The starting design is a 120-residue nanobody, modelled against a PemK/MazF family toxin from a type II toxin-antitoxin system of Photobacterium phosphoreum.

Target: MVSKFDVVLVNLDPSVGKECQKTRPCVVVSPTDLNNKLGTVQIAPLMSAKRGWVFRPVVQNKVESEVAIDQIRAINKTRIIRNLGHLSAEDAEKVQVVLEAFYAR

Starting nanobody: QVKLQQSGGGLVQPGGSLRLSCAASESIDDIFAWGWYRQAPGNQRELVATIYPKGVTMYADSVKGRFTISRDNAKNTVYLQMNNLEPGDTAVYYCNLATLRAGGNPRDYWGQGTQVTVSS

Here is the predicted structure of the unmutated complex.
């Protein structure tokens, strides 16, 4: 069971280009009901090295991290190593606002 | 085209306050966010505060509780209220207006910068 705004540890290998590589924490951004029905989920990587871009909201996950909305990808659930927890309601709202702005028409 | 005109800034004692303003020359559709950045000599530009169209704000940890970003949509203006200023807040402050639109190029508009100096 993987819920929207869970923080999950993900194996991102193999990767190509300038995308994030290796194992790292990610925020689940796909809807919970869809996650339950599909073999995949959509995730955004957490970055401790902050770029300061307005499309990367800052959340607390042990340390202050940016959510890389610009690097969202679908992954097979088998890539999820373990569930690390869930964003606070405040941080989830920040991510939701930026998702809506990033994908607005 | 669109110009961002900044005002405010200057020299202030530690513990003091300043209010920065940034006005767009025209109304902008498809706003993603207004932001305030700062850059001290020898450092990379740092995002300090952001406000999104629905009114949600975000702040760098170094300024939380001291700085407040706000906007006046009727005046196409964004503000940064800076309280309890510290010497570490000394920098050139830039306003930014970010747009992202379907079918068009993303655009950032930048103000000219204003110096804020906090010293005894």
């Amino acid at each position: 069971m993987v819920s929207k705004f869970d923080v999950v540890l993900v194996n991102l290998d193999p990767s190509v280009g300038k995308e994030c590589q290796k194992t790292r924490p990610c925020v689940v951004v796909s809807p919970t009901d869809l996650n339950n029905k599909l073999g995949t989920v959509q995730i955004a990587p957490l970055m401790s090295a902050k770029r300061g871009w307005v499309f990367r909201p800052v959340v607390q996950n042990k340390v202050e991290s940016e959510v890389a909305i610009d690097q969202i990808r679908a992954i097979n659930k088998t890539r999820i190593i373990r569930n690390l927890g869930h964003l606070s309601a405040e941080d989830a709202e920040k991510v939701q606002v930026v998702l809506e702005a990033f994908y607005a028409r | 085209q669109v110009k961002l005109q900044q005002s405010g800034g200057g020299l202030v004692q530690p513990g003091g306050s300043l209010r920065l303003s940034c006005a767009a020359s025209e109304s902008i559709d498809d706003i993603f966010a207004w932001g305030w950045y700062r850059q001290a000599p020898g450092n990379q530009r740092e995002l300090v505060a952001t406000i999104y169209p629905k009114g949600v704000t975000m702040y760098a940890d170094s300024v939380k509780g001291r700085f407040t970003i706000s906007r006046d949509n009727a005046k196409n203006t964004v503000y940064l209220q800076m309280n309890n200023l510290e010497p570490g807040d000394t920098a050139v402050y830039y306003c930014n207006l970010a747009t992202l639109r379907a079918g068009g190029n993303p655009r950032d508009y930048w103000g000219q910068g204003t110096q804020v100096t906090v010293s005894s």

Every structure and outcome here is a computed prediction, untested by experiment. Numbering is sequential along each chain and follows no antibody scheme.

The binder gathers F32 and A33 of CDR1, framework L47 and CDR2's T50 around target loop residue V54. Binder Y37 and Y52 hydrogen-bond to the target backbone at G52 and V54, respectively. CDR2 also lies along the target helix carrying K94, V97 and V98, while CDR3 reaches target F102.

## Candidate 1

Q: Binder F32 rests against target V54, F55, A101 and F102, and binder V56 against V97. What does F32I+V56W do?

A: It ranks worse and cannot be placed confidently. Isoleucine may cover the hydrophobic patch less fully than a ring, or tryptophan may crowd the helix.

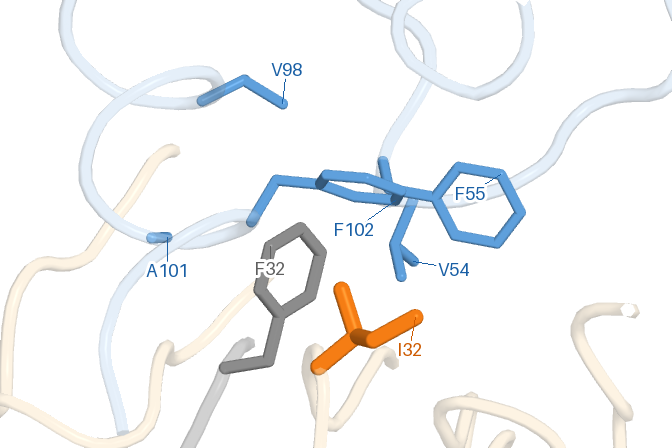
F32I is shown with the old side chain gray, the new one orange, and target V54, F55, V98, A101 and F102 blue. Throughout, dashed lines are the polar contacts of just the one model drawn; only those that persist from model to model count as bonds in the text.

## Candidate 2

Q: How about F32L+T50I+V56L, which changes the same two positions plus T50, beside target V54?

A: Predicted affinity falls, and the pose is uncertain. All three replacements are hydrophobic, so shape probably matters as well as greasiness.

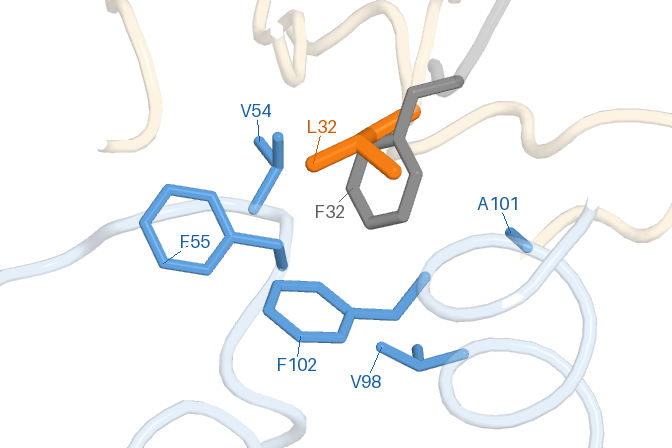
F32L appears with target V54, F55, A101 and F102.

## Candidate 3

Q: Binder D30 grazes target R105, and V56 leans on target V97. What follows from D30Q+V56L?

A: The ranking is about level, so the start remains the working design. Both positions keep their partners, while neighbouring contacts shift and binder K54 loses its salt bridge to E100. V56L seems tolerable, which points to F32L or T50I in candidate 2.

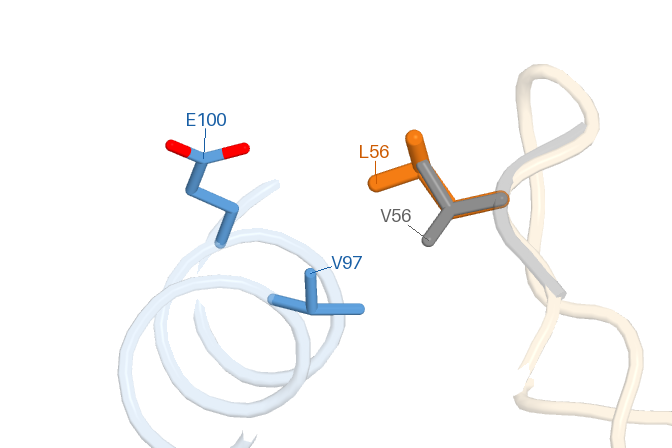
V56L sits by target V97 and E100, with the old binder laid onto the new pose.

## Candidate 4

Q: In CDR2, K54 pairs with target E100, and M58 touches target P57 and K94. How does K54M+M58E fare?

A: It is a poorer predicted binder, with no reliable placement. Glutamate could in principle pair with K94, but giving up methionine's packing and lysine's charge may cost more.

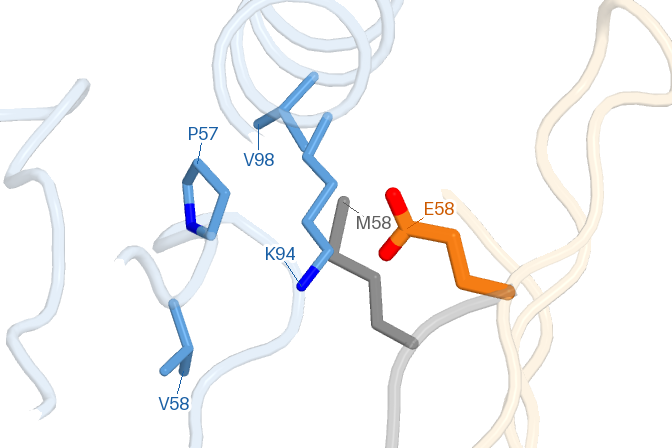
M58E is drawn with target P57, V58, K94 and V98.

## Candidate 5

Q: D30S+F32R+Y52Q replaces the aspartate near target R105, the ring on the hydrophobic patch, and the tyrosine spanning target V54, V97 and V98. What happens?

A: Predicted binding is weaker, and no convincing pose emerges. Polar side chains probably suit this nonpolar surface less well than the two rings.

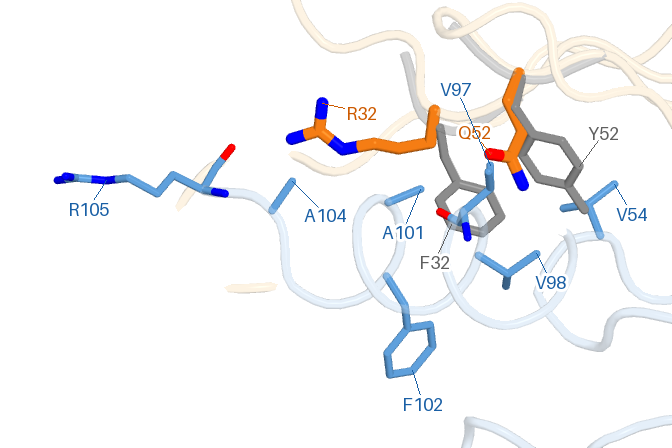
F32R+Y52Q is overlaid on the earlier pose, near target V54, V97, A101 and F102.

## Candidate 6

Q: What of K54Q+A98W, which neutralizes the partner of target E100 and enlarges a CDR3 alanine just reaching target V54?

A: Predicted affinity is essentially unchanged, and neither mutation is kept. W98 lies against target V54 and F55, but Q54 only brushes E100 and A101, and binder L100 loses its packing against F102. The gains and losses may cancel.

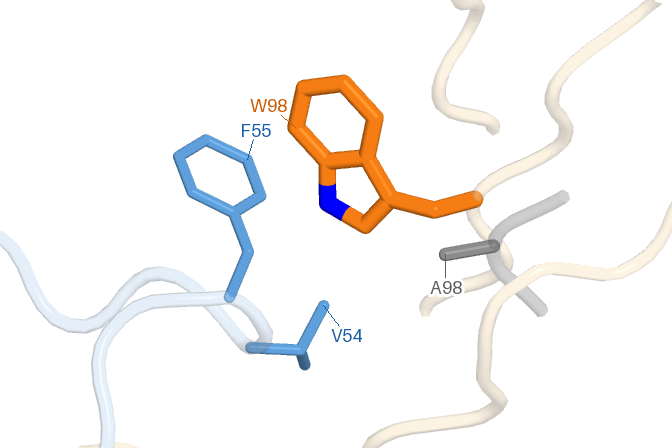
A98W appears beside target V54 and F55.

## Candidate 7

Q: Binder F32 and T50 both meet target V54, while M58 meets target P57 and K94. Where does F32G+T50F+M58W land?

A: It is inferior by the score, and its placement is unresolved. Glycine likely leaves a hollow that rings added elsewhere cannot fill, and those rings may themselves clash.

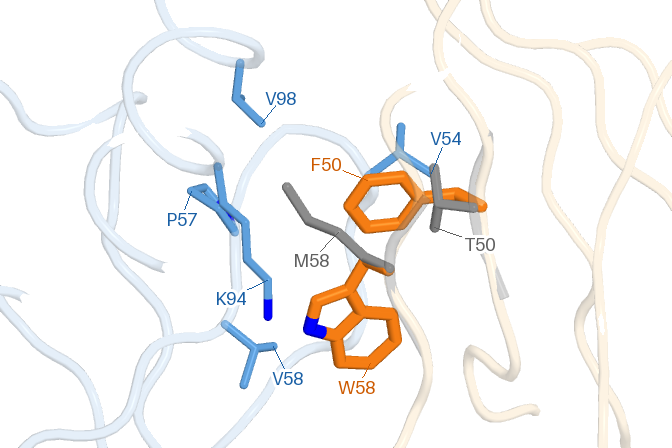
M58W+T50F is overlaid on the earlier pose, near target V54, P57, K94 and V98.

## Candidate 8

Q: In CDR3, L100 touches target F102, and P106 has no steady partner. What does L100M+P106F bring?

A: Predicted affinity rises, and this becomes the working design. M100 keeps the F102 contact, and F106 reaches target F55. The added aromatic contact is a plausible cause, though neither mutation is tried alone.

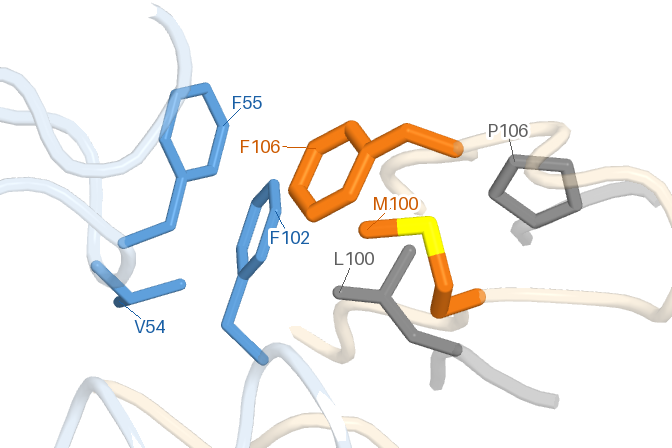
L100M+P106F is shown with target V54, F55 and F102.

## Candidate 9

Q: F32Y+T50L adds a hydroxyl to the ring on the hydrophobic patch and enlarges another neighbour of target V54. How does it compare?

A: It ranks far worse, without a trustworthy pose. Burying the hydroxyl may be costly, or leucine may not fit where threonine does.

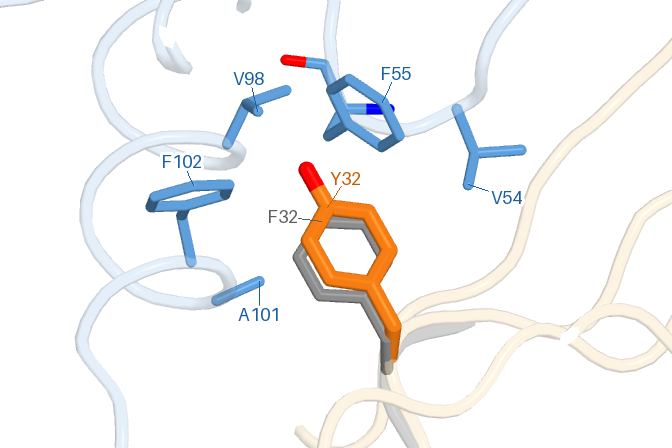
F32Y is overlaid on the earlier pose, among target V54, F55, A101 and F102.

## Candidate 10

Q: Binder F32 and F106 both touch target F55, and Y52 bonds to the target loop's backbone. What comes of F32P+Y52N+F106Y?

A: Predicted binding is much weaker, and the model cannot settle the complex. Proline may distort CDR1, and asparagine is probably too short to span loop and helix.

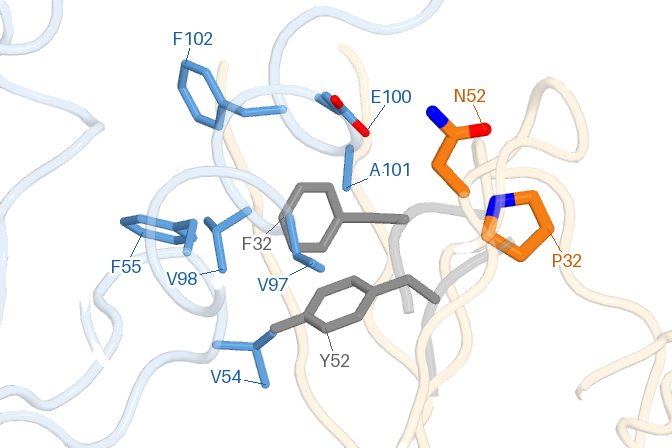
F32P+Y52N appears with target V54, F55, V97, A101 and F102.

## Candidate 11

Q: Binder M58 now lies on target K94, V97 and V98, and F32 still covers its patch. What about F32M+M58L?

A: This is a poorer predicted binder, with its position in doubt. Flexible methionine may be an inadequate substitute for a flat ring, though this pair alone cannot assign blame.

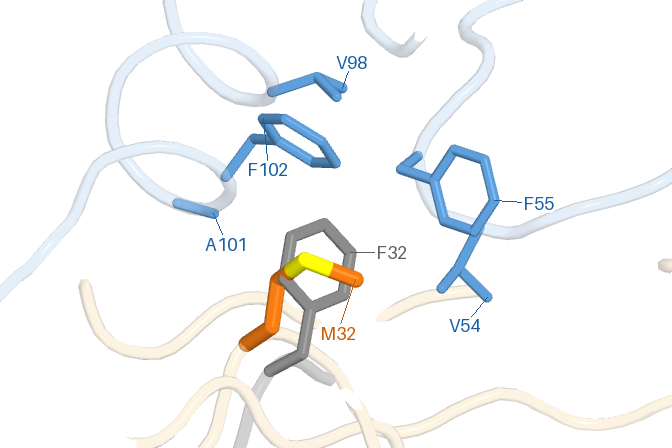
F32M is drawn among target V54, F55, A101 and F102.

## Candidate 12

Q: In CDR2, P53 has no lasting contact, V56 touches target V97, and M58 lies along the same helix. How does P53R+V56A+M58L do?

A: It ranks better, and all three mutations carry forward. R53 skims target A104 and R105, A56 keeps V97, and L58 keeps K94 and V97. Binder K64 no longer sits close to target K94, so reduced repulsion may contribute. Since M58L is acceptable here, F32M is the likelier problem in candidate 11.

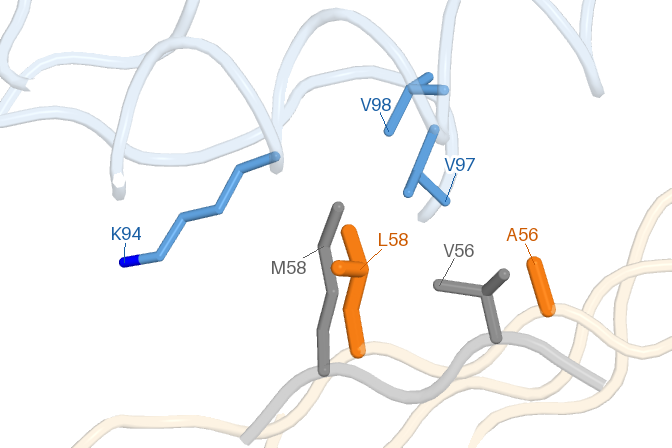
M58L+V56A is shown beside target K94, V97 and V98.

## Candidate 13

Q: Binder Y52 bonds to target V54 and touches V97 and A101, while binder M100 and F106 meet F102 and F55, respectively. What results from Y52L+M100F+F106I?

A: Predicted affinity falls sharply, leaving no dependable pose. Losing tyrosine's reach and hydrogen bond is a reasonable suspect, but either CDR3 mutation could also disturb the fit.

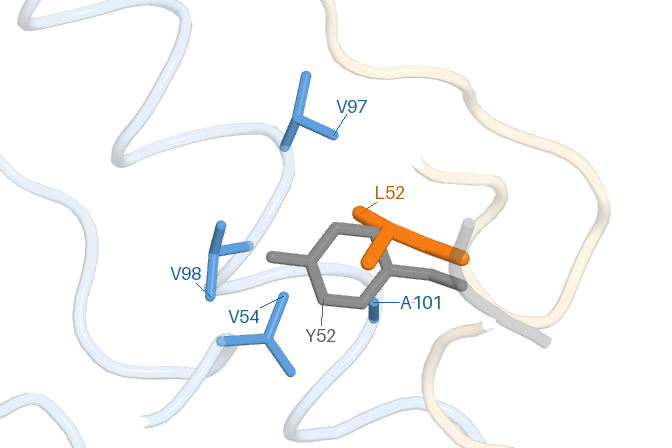
Y52L appears with target V54, V97, V98 and A101.

## Candidate 14

Q: In CDR3, A98 only grazes target V54, and D108 has no regular partner. What is the effect of A98T+D108E?

A: The candidate is superior by the score and becomes the working design. T98 sits against V54, and E108 brushes target W53. Binder M100 gains target F55 and F106 gains W53, suggesting that CDR3 settles more snugly onto the loop.

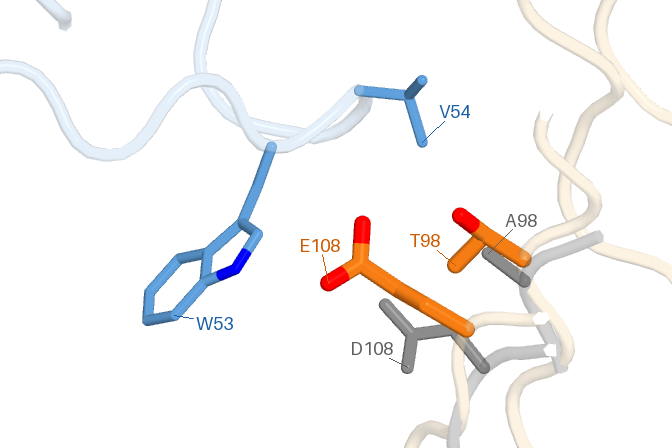
A98T+D108E is drawn with target W53 and V54.

## Candidate 15

Q: Neither T99 nor R107 in CDR3 steadily touches the target. What does T99V+R107Y change?

A: It ranks about the same and is not adopted. Neither new residue engages the target, which probably explains the indifference.

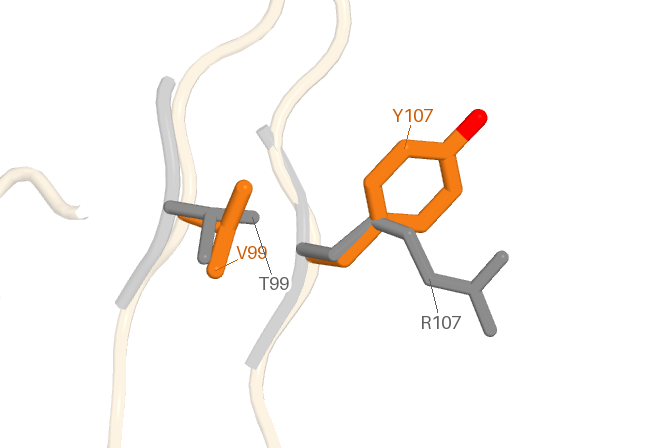
T99V+R107Y is shown with no target residue near enough to draw.

## Candidate 16

Q: Binder K54 now rests on target A104, and binder G104 has no stable contact. How does K54R+G104N fare?

A: Predicted binding holds steady, and the working design stays. R54 keeps the A104 contact and binder N104 finds no partner, as might be expected for a conservative swap plus a change off the interface.

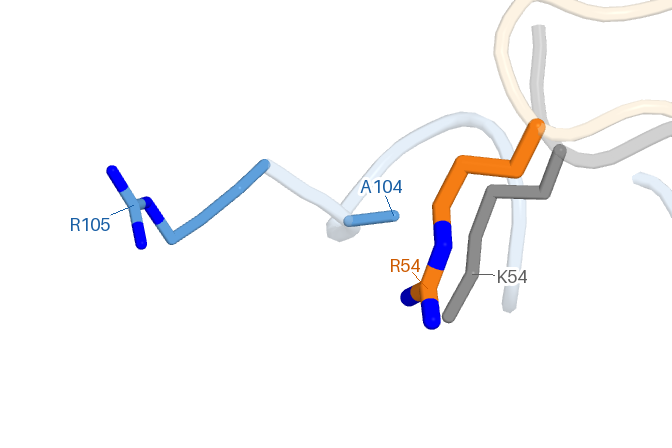
K54R appears beside target A104 and R105.

## The resulting design

Candidate 14 is the best overall and a far better predicted binder than the start. It carries P53R+V56A+M58L+A98T+L100M+P106F+D108E, and its interface is confidently modelled.

Final nanobody: QVKLQQSGGGLVQPGGSLRLSCAASESIDDIFAWGWYRQAPGNQRELVATIYRKGATLYADSVKGRFTISRDNAKNTVYLQMNNLEPGDTAVYYCNLTTMRAGGNFREYWGQGTQVTVSS

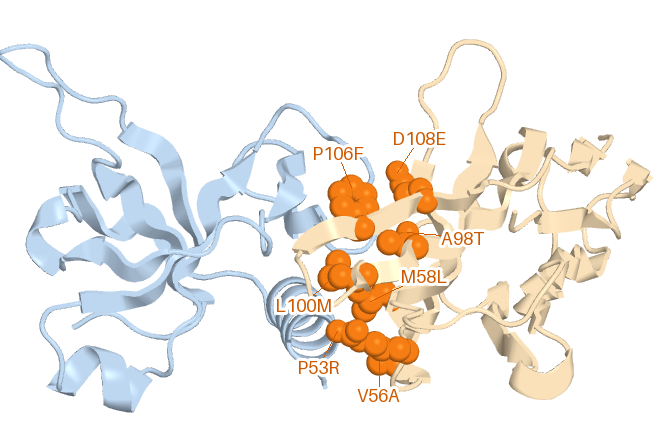
The whole final complex shows the target in pale blue, the binder in pale orange, and side chains changed from the start as orange spheres.

## What the target wants

The predictions favor close hydrophobic cover of target W53, V54, F55 and F102. The binder supplies it with phenylalanines at 32 and 106, methionine at 100, framework L47, and compact A33, T50 and T98. Along the target helix, they favor tyrosine at binder position 52 and an aliphatic residue such as leucine at 58, while 56 can be small.

Polar contacts frame this patch. Binder Y37 and Y52 bond to the target loop's backbone. In the final model, binder R53 also bonds to the backbone of target A101, F102 and A104, and binder D61 forms a salt bridge with target K94. Either lysine or arginine serves at binder position 54.

The predictions argue against replacing binder F32 or Y52, enlarging T50, or placing glutamate or tryptophan at 58. Every candidate with such a change ranks worse, although each also carries other mutations, so the individual penalties remain inferences.